The target was a bacterial Death on curing protein-like protein.

Target sequence: MNEPTWLTEQMVLAIHEDLISQYGGLSGVRDSPLLAASLARPQHRFSYQSEVSLWELAAAYCFALCKNHPFVDGNKRTAFMAMYIFLGLNGYGFNAPEPEIVLVMEGLASGEIDENALHVWLEKYADKLL

The starting binder was an antibody Fv: VH: QVQLVQSGAEVKKPGASVKVSCKASGYIFITRSIHWVRQAPGQGLEWMGYIIPLVDVASYHQNFKDRVTMTRDTSISTAYMELSRLRSDDTAVYYCARARGFFSSLTSLDIWGQGTTVTVSS VL: DIVMSQSPSSLSASVGDRVTITCKSSQSLLKKKNGYNALAWYQQKPGKSPKLLIYWASYRHSGVPDRFSGSGSGTDFTLTISSLQPEDFATYYCQQSYSPLTFGQGTKLEIK

The two are predicted to dock like this:
């Protein structure tokens, strides 16, 4: 695949601030090196693997942000929103039944859904924007 | 608490233009497409097009393609629809509406503005 | 454009009645990739904006009472209101999103 448009740290910080403003919680980055590492992992995977899919890269963002917990609060919401915005920047929308989104979010947090299952789910419900 | 609040009613003469605003609150504005739908008096709903705020890309129904422009200002979470060369049959209530999915273009519309009445008369 | 035809155009009913409104599309609305039908139902009261009731033919939108249900697949779809309440007298629209959005002509539900 061609190189995708990557999330920047500035984008992810803005996403996080917006989510805290709207849903509450404590603002701030708990661990800046972990935030940077989380955002670098999809780019590193792309450089290493010539046949990685867009869905695998989007899932990698979400999984890394959830696992590493770089923010004080709102890590799961930020991880999922970052994943959706990465898809949008690369020409894809995402639309799934609302109950399914809740179940996937809970399953990722609990460890019942792994990164591979996440990217398969993304592909199922992703659609081209135009 | 999710809301779309539209600008007030307008009275226009044939040949003029109108620009309707739609201010979003209670969600992250750039994540959802904004659609525009109009309803002439006593008539059904007519879809006009949508804009994807994240990438500033719009798509218009063929009937409006030459006369409509959809834009947004992300700094104030506001979408705009401008209809030019107005005719008397453009008299309608104009709604903005939010797409249900994230960055989805073609989907159901889960939140609607209150509507803006545009009256075109000579 | 995909044409959406609703039936009936209007009907009268009493509080407590079961009501069925149908919607037929000129083409299949089934999305083969995920198995869902690109069909929604809206309620609109006079002077008010539409309110989403049902998406993807059968999913009830958040906050919509259980008495509203949707069914159907392909080209034929049904909205059912199991026991009418005073607040349900309105105009109902179906809408497809398989292609550029189109709405049915509406069904006006009136008090008998």
């Amino acid at each position: 695949m061609n190189e995708p448009t990557w999330l920047t740290e500035q984008m992810v910080l803005a996403i996080h601030e917006d989510l805290i403003s709207q849903y509450g919680g404590l603002s701030g980055v708990r661990d800046s090196p972990l935030l940077a590492a989380s955002l670098a992992r999809p780019q590193h995977r792309f450089s290493y693997q010539s046949e990685v899919s867009l869905w695998e890269l989007a899932a990698a963002y979400c999984f890394a942000l959830c696992k590493n917990h770089p923010f004080v609060d709102g890590n799961k919401r930020t991880a999922f929103m970052a994943m959706y915005i990465f898809l949008g920047l690369n020409g894809y929308g995402f639309n799934a039944p609302e109950p399914e989104i809740v179940l996937v979010m809970e399953g990722l947090a609990s460890g019942e859904i792994d990164e591979n299952a996440l990217h398969v789910w993304l592909e199922k419900y992703a659609d081209k924007l135009l | 608490q999710v809301q779309l609040v539209q600008s007030g009613a307008e009275v226009k003469k044939p040949g003029a233009s109108v620009k309707v605003s739609c201010k979003a609150s209670g969600y992250i504005f750039i994540t959802r497409s904004i659609h525009w739908v109009r309803q002439a008096p006593g008539q059904g709903l007519e879809w006009m097009g949508y804009i994807i705020p994240l990438v500033d890309v719009a798509s218009y129904h063929q009937n409006f393609k030459d006369r409509v422009t959809m834009t947004r200002d992300t700094s104030i979470s506001t979408a705009y629809m401008e209809l030019s060369r107005l005719r008397s049959d453009d008299t309608a209530v104009y709604y903005c509406a939010r797409a249900r999915g994230f960055f989805s273009s073609l989907t159901s519309l889960d939140i609607w503005g209150q509507g803006t009445t545009v009256t075109v008369s000579s | 454009d995909i044409v959406m035809s609703q039936s009936p155009s209007s009907l009268s009913a009493s509080v407590g009645d079961r009501v069925t409104i149908t919607c037929k599309s000129s083409q299949s609305l089934l999305k083969k990739k995920n198995g869902y039908n690109a069909l929604a139902w809206y309620q609109q009261k006079p002077g008010k904006s539409p309110k989403l009731l049902i998406y993807w033919a059968s999913y009830r939108h958040s906050g919509v009472p259980d008495r509203f249900s949707g069914s159907g697949s392909g080209t034929d779809f049904t909205l059912t209101i199991s026991s009418l309440q005073p607040e349900d007298f309105a105009t109902y629209y179906c809408q497809q999103s398989y292609s550029p959005l189109t709405f049915g002509q509406g069904t006006k539900l009136e008090i008998k």

The site on the target included a largely hydrophobic helical face (Met81, Tyr84, Ile85, Gly88 and Leu89), bordered by Asp18, Leu19 and Gln22. It continued along a strand at Phe94, through Asn95 to Glu98, and took in the C-terminal stretch from Glu123 to Leu130.

All structures and binding effects here were computed, not measured. Binder residues are marked HC (heavy chain) or LC (light chain) and numbered sequentially along each chain; unmarked residues are the target's. Each design was made from, and compared with, the best so far, called the incumbent.

## Design 1

HC isoleucine 28 to serine and LC tryptophan 56 to isoleucine had a neutral predicted effect, and the start remained the incumbent. HC Ser28 traded packing against Asp18, Leu19 and Met81 for a hydrogen bond to Asp18. LC Ile56 kept Pro97 but lost Asn95, Ala96 and Tyr125. New salt bridges, from HC Arg100 to Glu98 and LC Lys31 to Asp127, may have offset the losses.

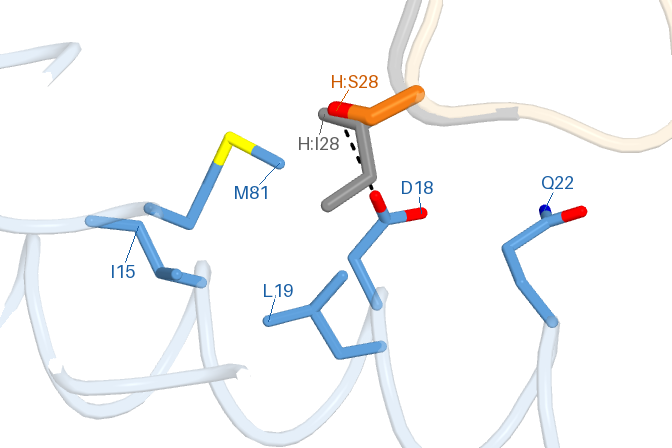
HC isoleucine 28 (gray) to serine (orange), with the target's Asp18, Leu19 and Met81 in blue. In every panel, a dashed line is a polar contact in that particular model; the discussion ignores those that don't recur across predictions.

## Design 2

For HC valine 55 to tyrosine with HC valine 57 to phenylalanine, the predicted effect was strongly positive. The valines had only grazed Gly88 and Leu130. HC Tyr55 hydrogen-bonded to the backbone of Gly88 and Gly91 and lay against Leu129, while HC Phe57 rested on Leu130. The larger side chains probably bridged gaps that valine could not, though their shares were not separated. This design became the incumbent.

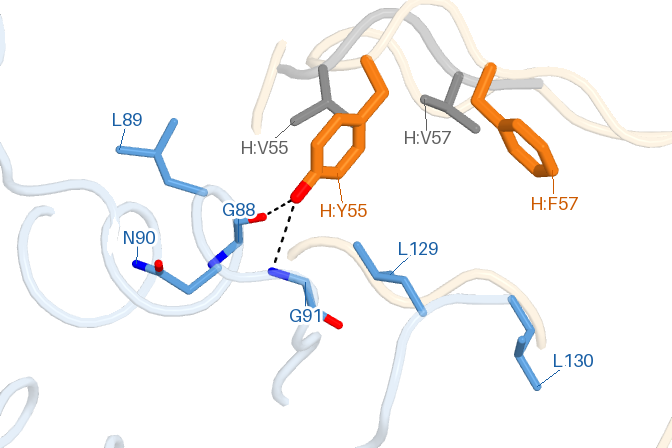
HC valine 55 to tyrosine and HC valine 57 to phenylalanine, with Gly88, Gly91, Leu129 and Leu130.

## Design 3

HC serine 104 to asparagine had a strongly negative predicted effect. The serine had sat lightly against Gly93, Phe94, Asn95 and Leu129, whereas the asparagine pressed on Asn95. That contact did not explain the drop, but room beside the strand may have been limited.

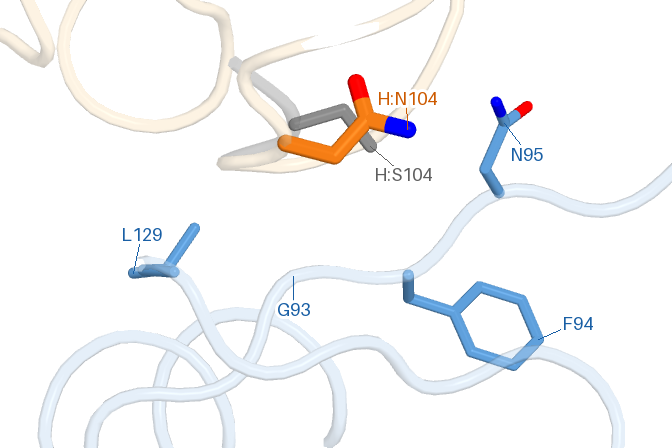
HC serine 104 to asparagine, with Gly93, Phe94 and Asn95.

## Design 4

HC phenylalanine 102 to isoleucine, HC serine 104 to asparagine and LC asparagine 34 to aspartate gave a strongly negative predicted effect. In the incumbent, HC Phe102 had contacted Met81, Tyr84 and Phe94, and LC Asn34 had met Lys124 and Tyr125. The variant could not be placed reliably, so its contacts were unknown. HC Asn104, already costly alone, may have been enough to cause the loss.

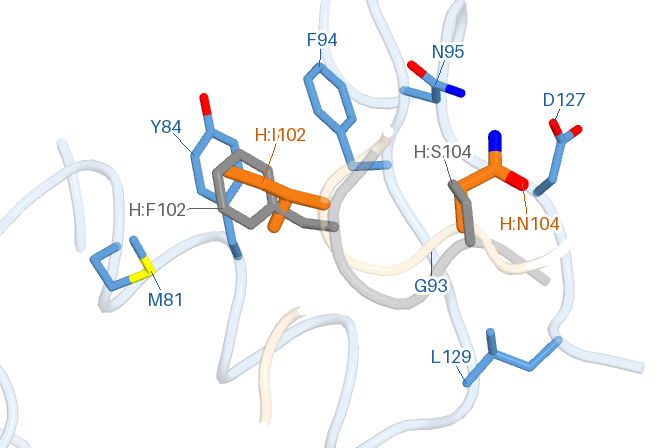
HC phenylalanine 102 to isoleucine and HC serine 104 to asparagine, overlaid on the incumbent's pose near Met81, Tyr84 and Asn95.

## Design 5

With HC arginine 100 to tryptophan and LC serine 62 to glycine, the predicted effect was strongly negative. The arginine had hydrogen-bonded to Asn95 and the Ala96 backbone, while the tryptophan merely brushed that loop. LC Gly62 gave up only a faint contact with Glu98. The lost hydrogen bonds seemed the likelier cause, although neither mutation was tested alone.

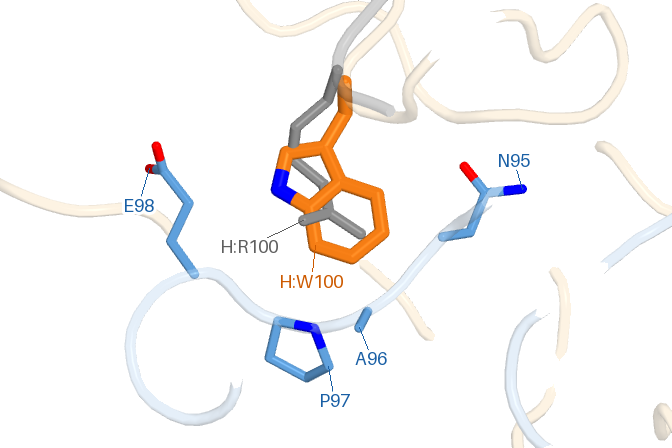
HC arginine 100 to tryptophan, with Asn95, Ala96 and Pro97.

## Design 6

LC tyrosine 36 to leucine produced a positive predicted effect. The tyrosine had contacted Pro97 and Tyr125 in the starting design but had no stable partner in the incumbent. Leucine packed against both, suggesting that a compact hydrophobic side chain fitted those rings better. Nearby, LC Tyr59 reached Pro99, and LC Trp56 exchanged contacts with Ala96 and Tyr125 for a hydrogen bond to the Asn95 backbone. The mutation was carried forward.

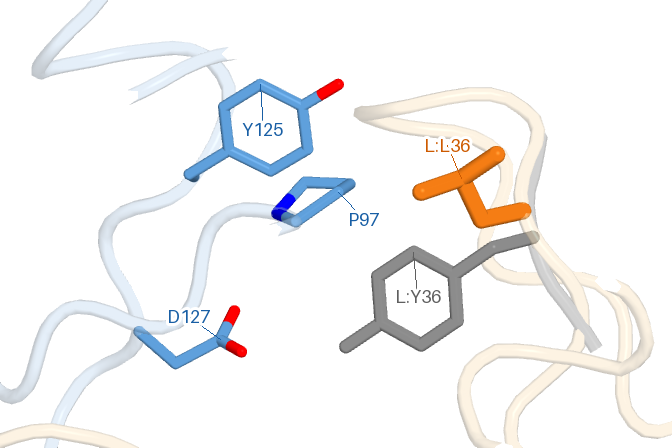
LC tyrosine 36 to leucine, with Pro97 and Tyr125.

## Design 7

The predicted effect of HC leucine 54 to glycine, HC phenylalanine 102 to tyrosine and LC tyrosine 55 to asparagine was negative. HC Tyr102 preserved the packing against Met81 and Tyr84 and the backbone bond to Phe94. However, HC Gly54 lost Leu89, and LC Asn55 lost both Pro97 and a hydrogen bond to the Glu98 backbone. The two shortened side chains were therefore the more plausible cause.

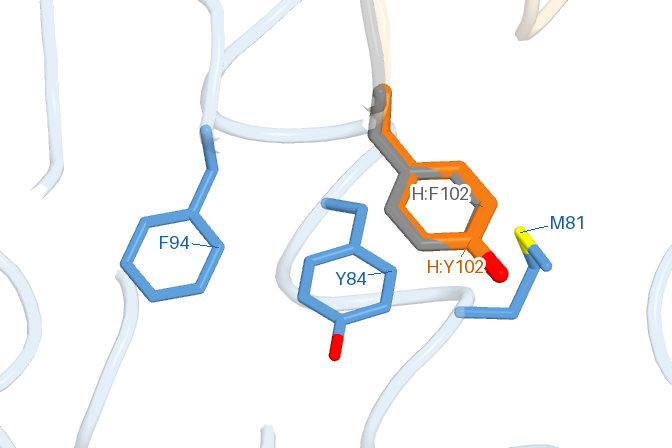
HC phenylalanine 102 to tyrosine, with Met81, Tyr84 and Phe94.

## Design 8

HC tyrosine 27 to glutamine, LC lysine 31 to tyrosine and LC tryptophan 56 to threonine had a large negative predicted effect. Two marginal contacts firmed up, as HC Gln27 made a backbone hydrogen bond to Gln22 and LC Tyr31 leaned on Asp127. But LC Thr56 lost the tryptophan's hold on Asn95 and Pro97. The binder also shifted, separating HC Ile28 from Met81 and HC Leu54 from Leu89, so the cost could not be assigned to one position.

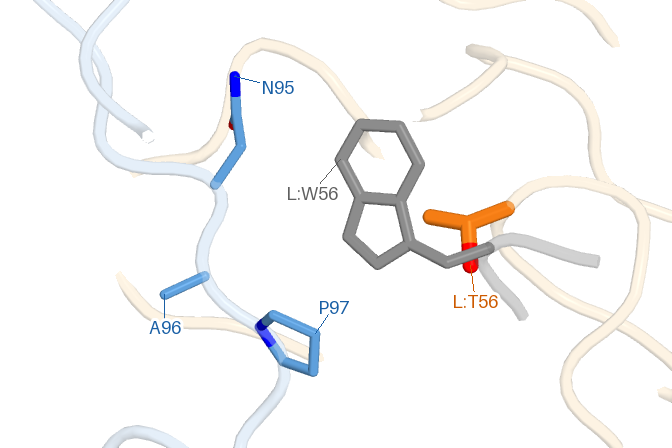
LC tryptophan 56 to threonine, with Asn95, Ala96 and Pro97.

## Design 9

Combining HC tyrosine 55 to alanine with HC phenylalanine 102 to isoleucine gave a strongly negative predicted effect. Alanine removed the tyrosine's packing against Leu129 and its hydrogen bonds, by then to the backbone of Gly88 and Leu89. HC Ile102 kept Tyr84 and Phe94 but no longer reached Met81. The loss of either ring could have contributed.

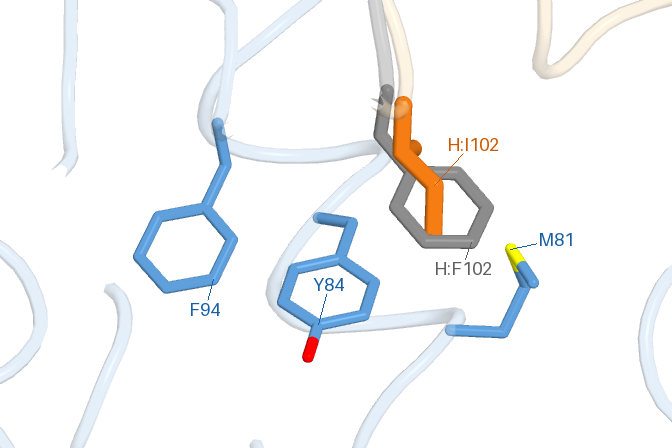
HC phenylalanine 102 to isoleucine, with Met81, Tyr84 and Phe94.

## Design 10

For HC leucine 54 to isoleucine, HC threonine 107 to leucine and LC tryptophan 56 to histidine, the predicted effect was strongly negative. HC Ile54 still met Leu89, and LC His56 hydrogen-bonded to Asn95 and kept Pro97. HC Leu107 replaced a hydrogen bond to Asn95 with nonpolar contact, perhaps a poor match for an amide. With so much retained, the contacts did not fully explain the size of the drop.

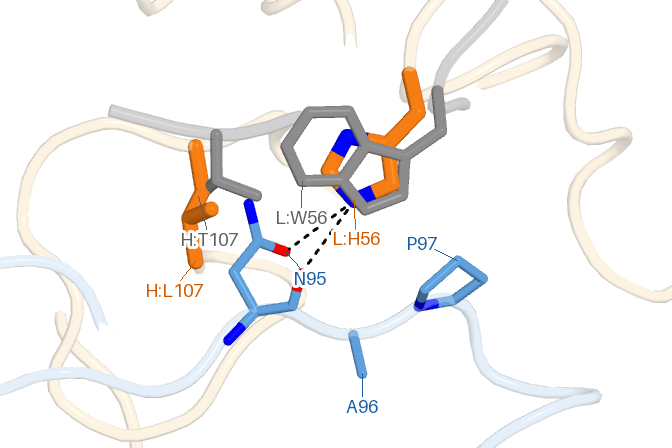
LC tryptophan 56 to histidine and HC threonine 107 to leucine, with Asn95, Ala96 and Pro97.

## Design 11

HC arginine 100 to tyrosine was about neutral in predicted effect, and the incumbent stayed. The tyrosine lost the hydrogen bond to Asn95 but kept one to the Ala96 backbone and added another to that of Glu98. Set beside the tryptophan of design 5, this suggested that a ring was tolerated here if it still bonded to the target's backbone.

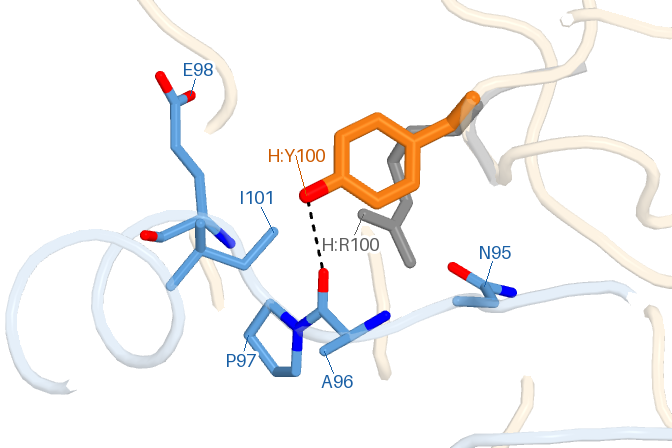
HC arginine 100 to tyrosine, with Asn95, Ala96 and Glu98.

## Design 12

The predicted effect of HC glycine 101 to lysine was strongly negative. The glycine had lain just against Phe94 and Asn95, and the variant yielded no trustworthy binding arrangement. A long, charged side chain probably lacked room there, or the loop needed glycine's backbone freedom.

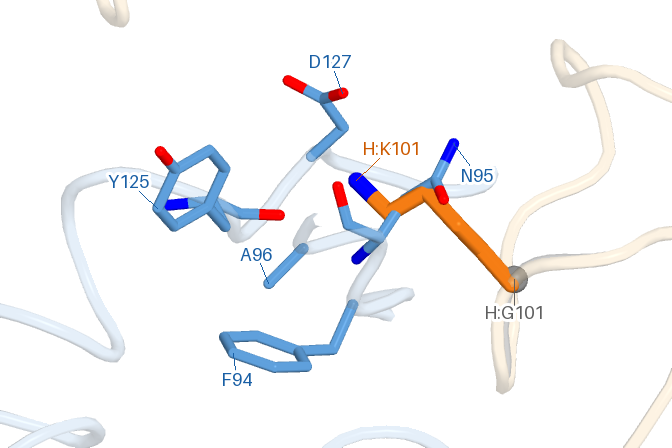
HC glycine 101 to lysine, overlaid on the incumbent's pose near Phe94 and Asn95.

## Design 13

HC phenylalanine 102 to leucine and LC tyrosine 59 to threonine together had a strongly negative predicted effect. Like isoleucine in design 9, HC Leu102 held Tyr84 and Phe94 but lost Met81, as did HC Thr31. LC Thr59 kept Pro99 and lost Pro97. An aromatic ring at HC position 102 seemed necessary to reach Met81, although its contribution was not isolated.

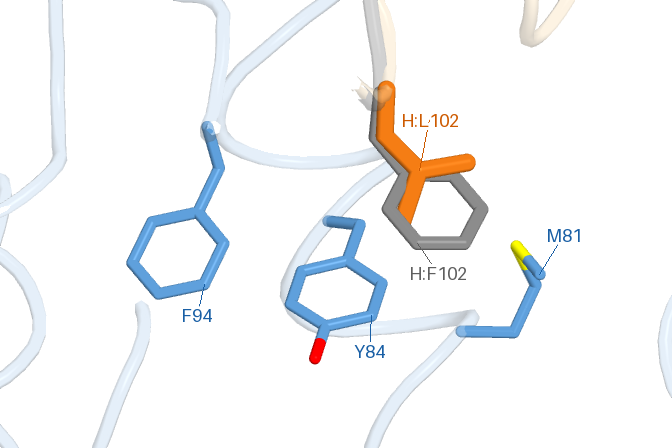
HC phenylalanine 102 to leucine, with Met81, Tyr84 and Phe94.

## Design 14

With HC aspartate 56 to glycine, HC phenylalanine 57 to threonine and HC serine 105 to valine, the predicted effect was positive. The contacts did not explain it: HC position 56 had no lasting partner before or after, HC Thr57 lost Leu130, and HC Val105 skimmed Leu129 as serine had. Removing a negative charge near an acidic target, or altering loop shape, may have helped. All three mutations entered the incumbent.

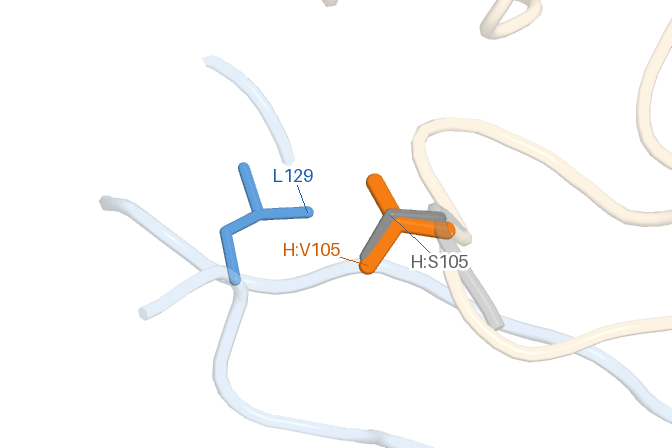
HC serine 105 to valine, with Leu129.

## Design 15

HC tyrosine 27 to proline had a negative predicted effect. The tyrosine had only grazed Gln22. Proline packed against Asp18, but HC Thr31 lost Met81, possibly because proline's constrained backbone reshaped the loop.

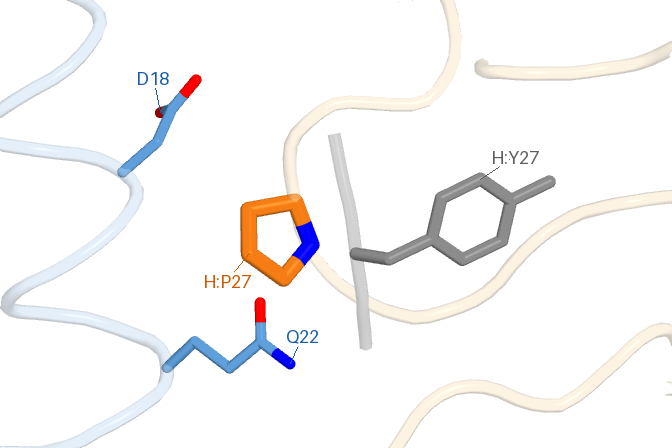
HC tyrosine 27 to proline, with Asp18 and Gln22.

## Design 16

LC lysine 33 to leucine, LC asparagine 34 to tyrosine and LC tryptophan 56 to serine produced a large negative predicted effect. LC Lys33 had hydrogen-bonded to the backbone of Glu123 and Ala126, which a leucine side chain cannot do. LC Asn34 had rested on Lys124 and Tyr125, and LC Trp56 on Asn95 and Pro97. The new complex was too uncertain to show which change mattered.

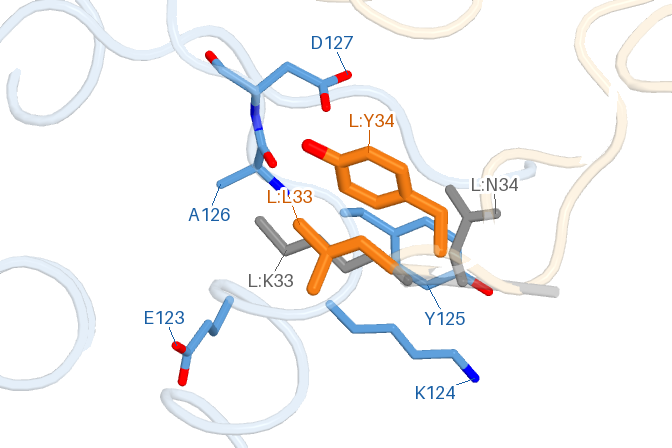
LC asparagine 34 to tyrosine and LC lysine 33 to leucine, overlaid on the incumbent's pose near Glu123, Lys124, Tyr125 and Ala126.

## The final incumbent

Design 14 ranked highest, with a strongly positive predicted effect relative to the start and a confidently modelled interface. It differed from the start by HC Tyr55, HC Gly56, HC Thr57, HC Val105 and LC Leu36.

Final sequence: VH: QVQLVQSGAEVKKPGASVKVSCKASGYIFITRSIHWVRQAPGQGLEWMGYIIPLYGTASYHQNFKDRVTMTRDTSISTAYMELSRLRSDDTAVYYCARARGFFSVLTSLDIWGQGTTVTVSS VL: DIVMSQSPSSLSASVGDRVTITCKSSQSLLKKKNGLNALAWYQQKPGKSPKLLIYWASYRHSGVPDRFSGSGSGTDFTLTISSLQPEDFATYYCQQSYSPLTFGQGTKLEIK

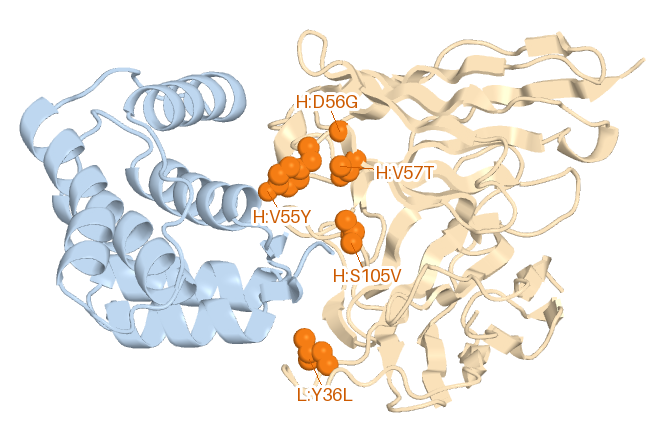
The final complex, with the target pale blue, the binder pale orange and side chains that differ from the start as orange spheres.

## What the predictions favored

On the helical face, the predictions favored hydrophobic cover. HC Phe102 spanned Met81 and Tyr84 while pairing with the Phe94 backbone, and HC Phe103 covered Tyr84, Ile85, Gly88 and Leu129. HC Ile28, HC Thr31 and HC Leu54 extended the patch. At its edge, HC Tyr55 offered both a ring for Leu129 and a hydroxyl for the target's backbone, whereas a ring at HC position 57 was dispensable.

Around Phe94 to Ala96, they favored small residues at HC positions 101 and 104, and hydrogen-bonding ones nearby: arginine or tyrosine at HC position 100, and probably threonine at HC position 107. Pro97 was best surrounded by LC Leu36 and the rings of LC Tyr55, LC Trp56 and LC Tyr59, although isoleucine replaced that tryptophan in one neutral pair of mutations. LC Lys33 and LC Asn34 held the stretch from Glu123 to Ala126.

The clearest things to avoid, each tested alone, were lysine at HC position 101, asparagine at HC position 104 and proline at HC position 27. Less certainly, since these came in combinations, the predictions disfavored aliphatic replacements for HC Phe102, small polar replacements for the LC rings, and side chains that gave up hydrogen bonds to the Asn95 loop without making new ones.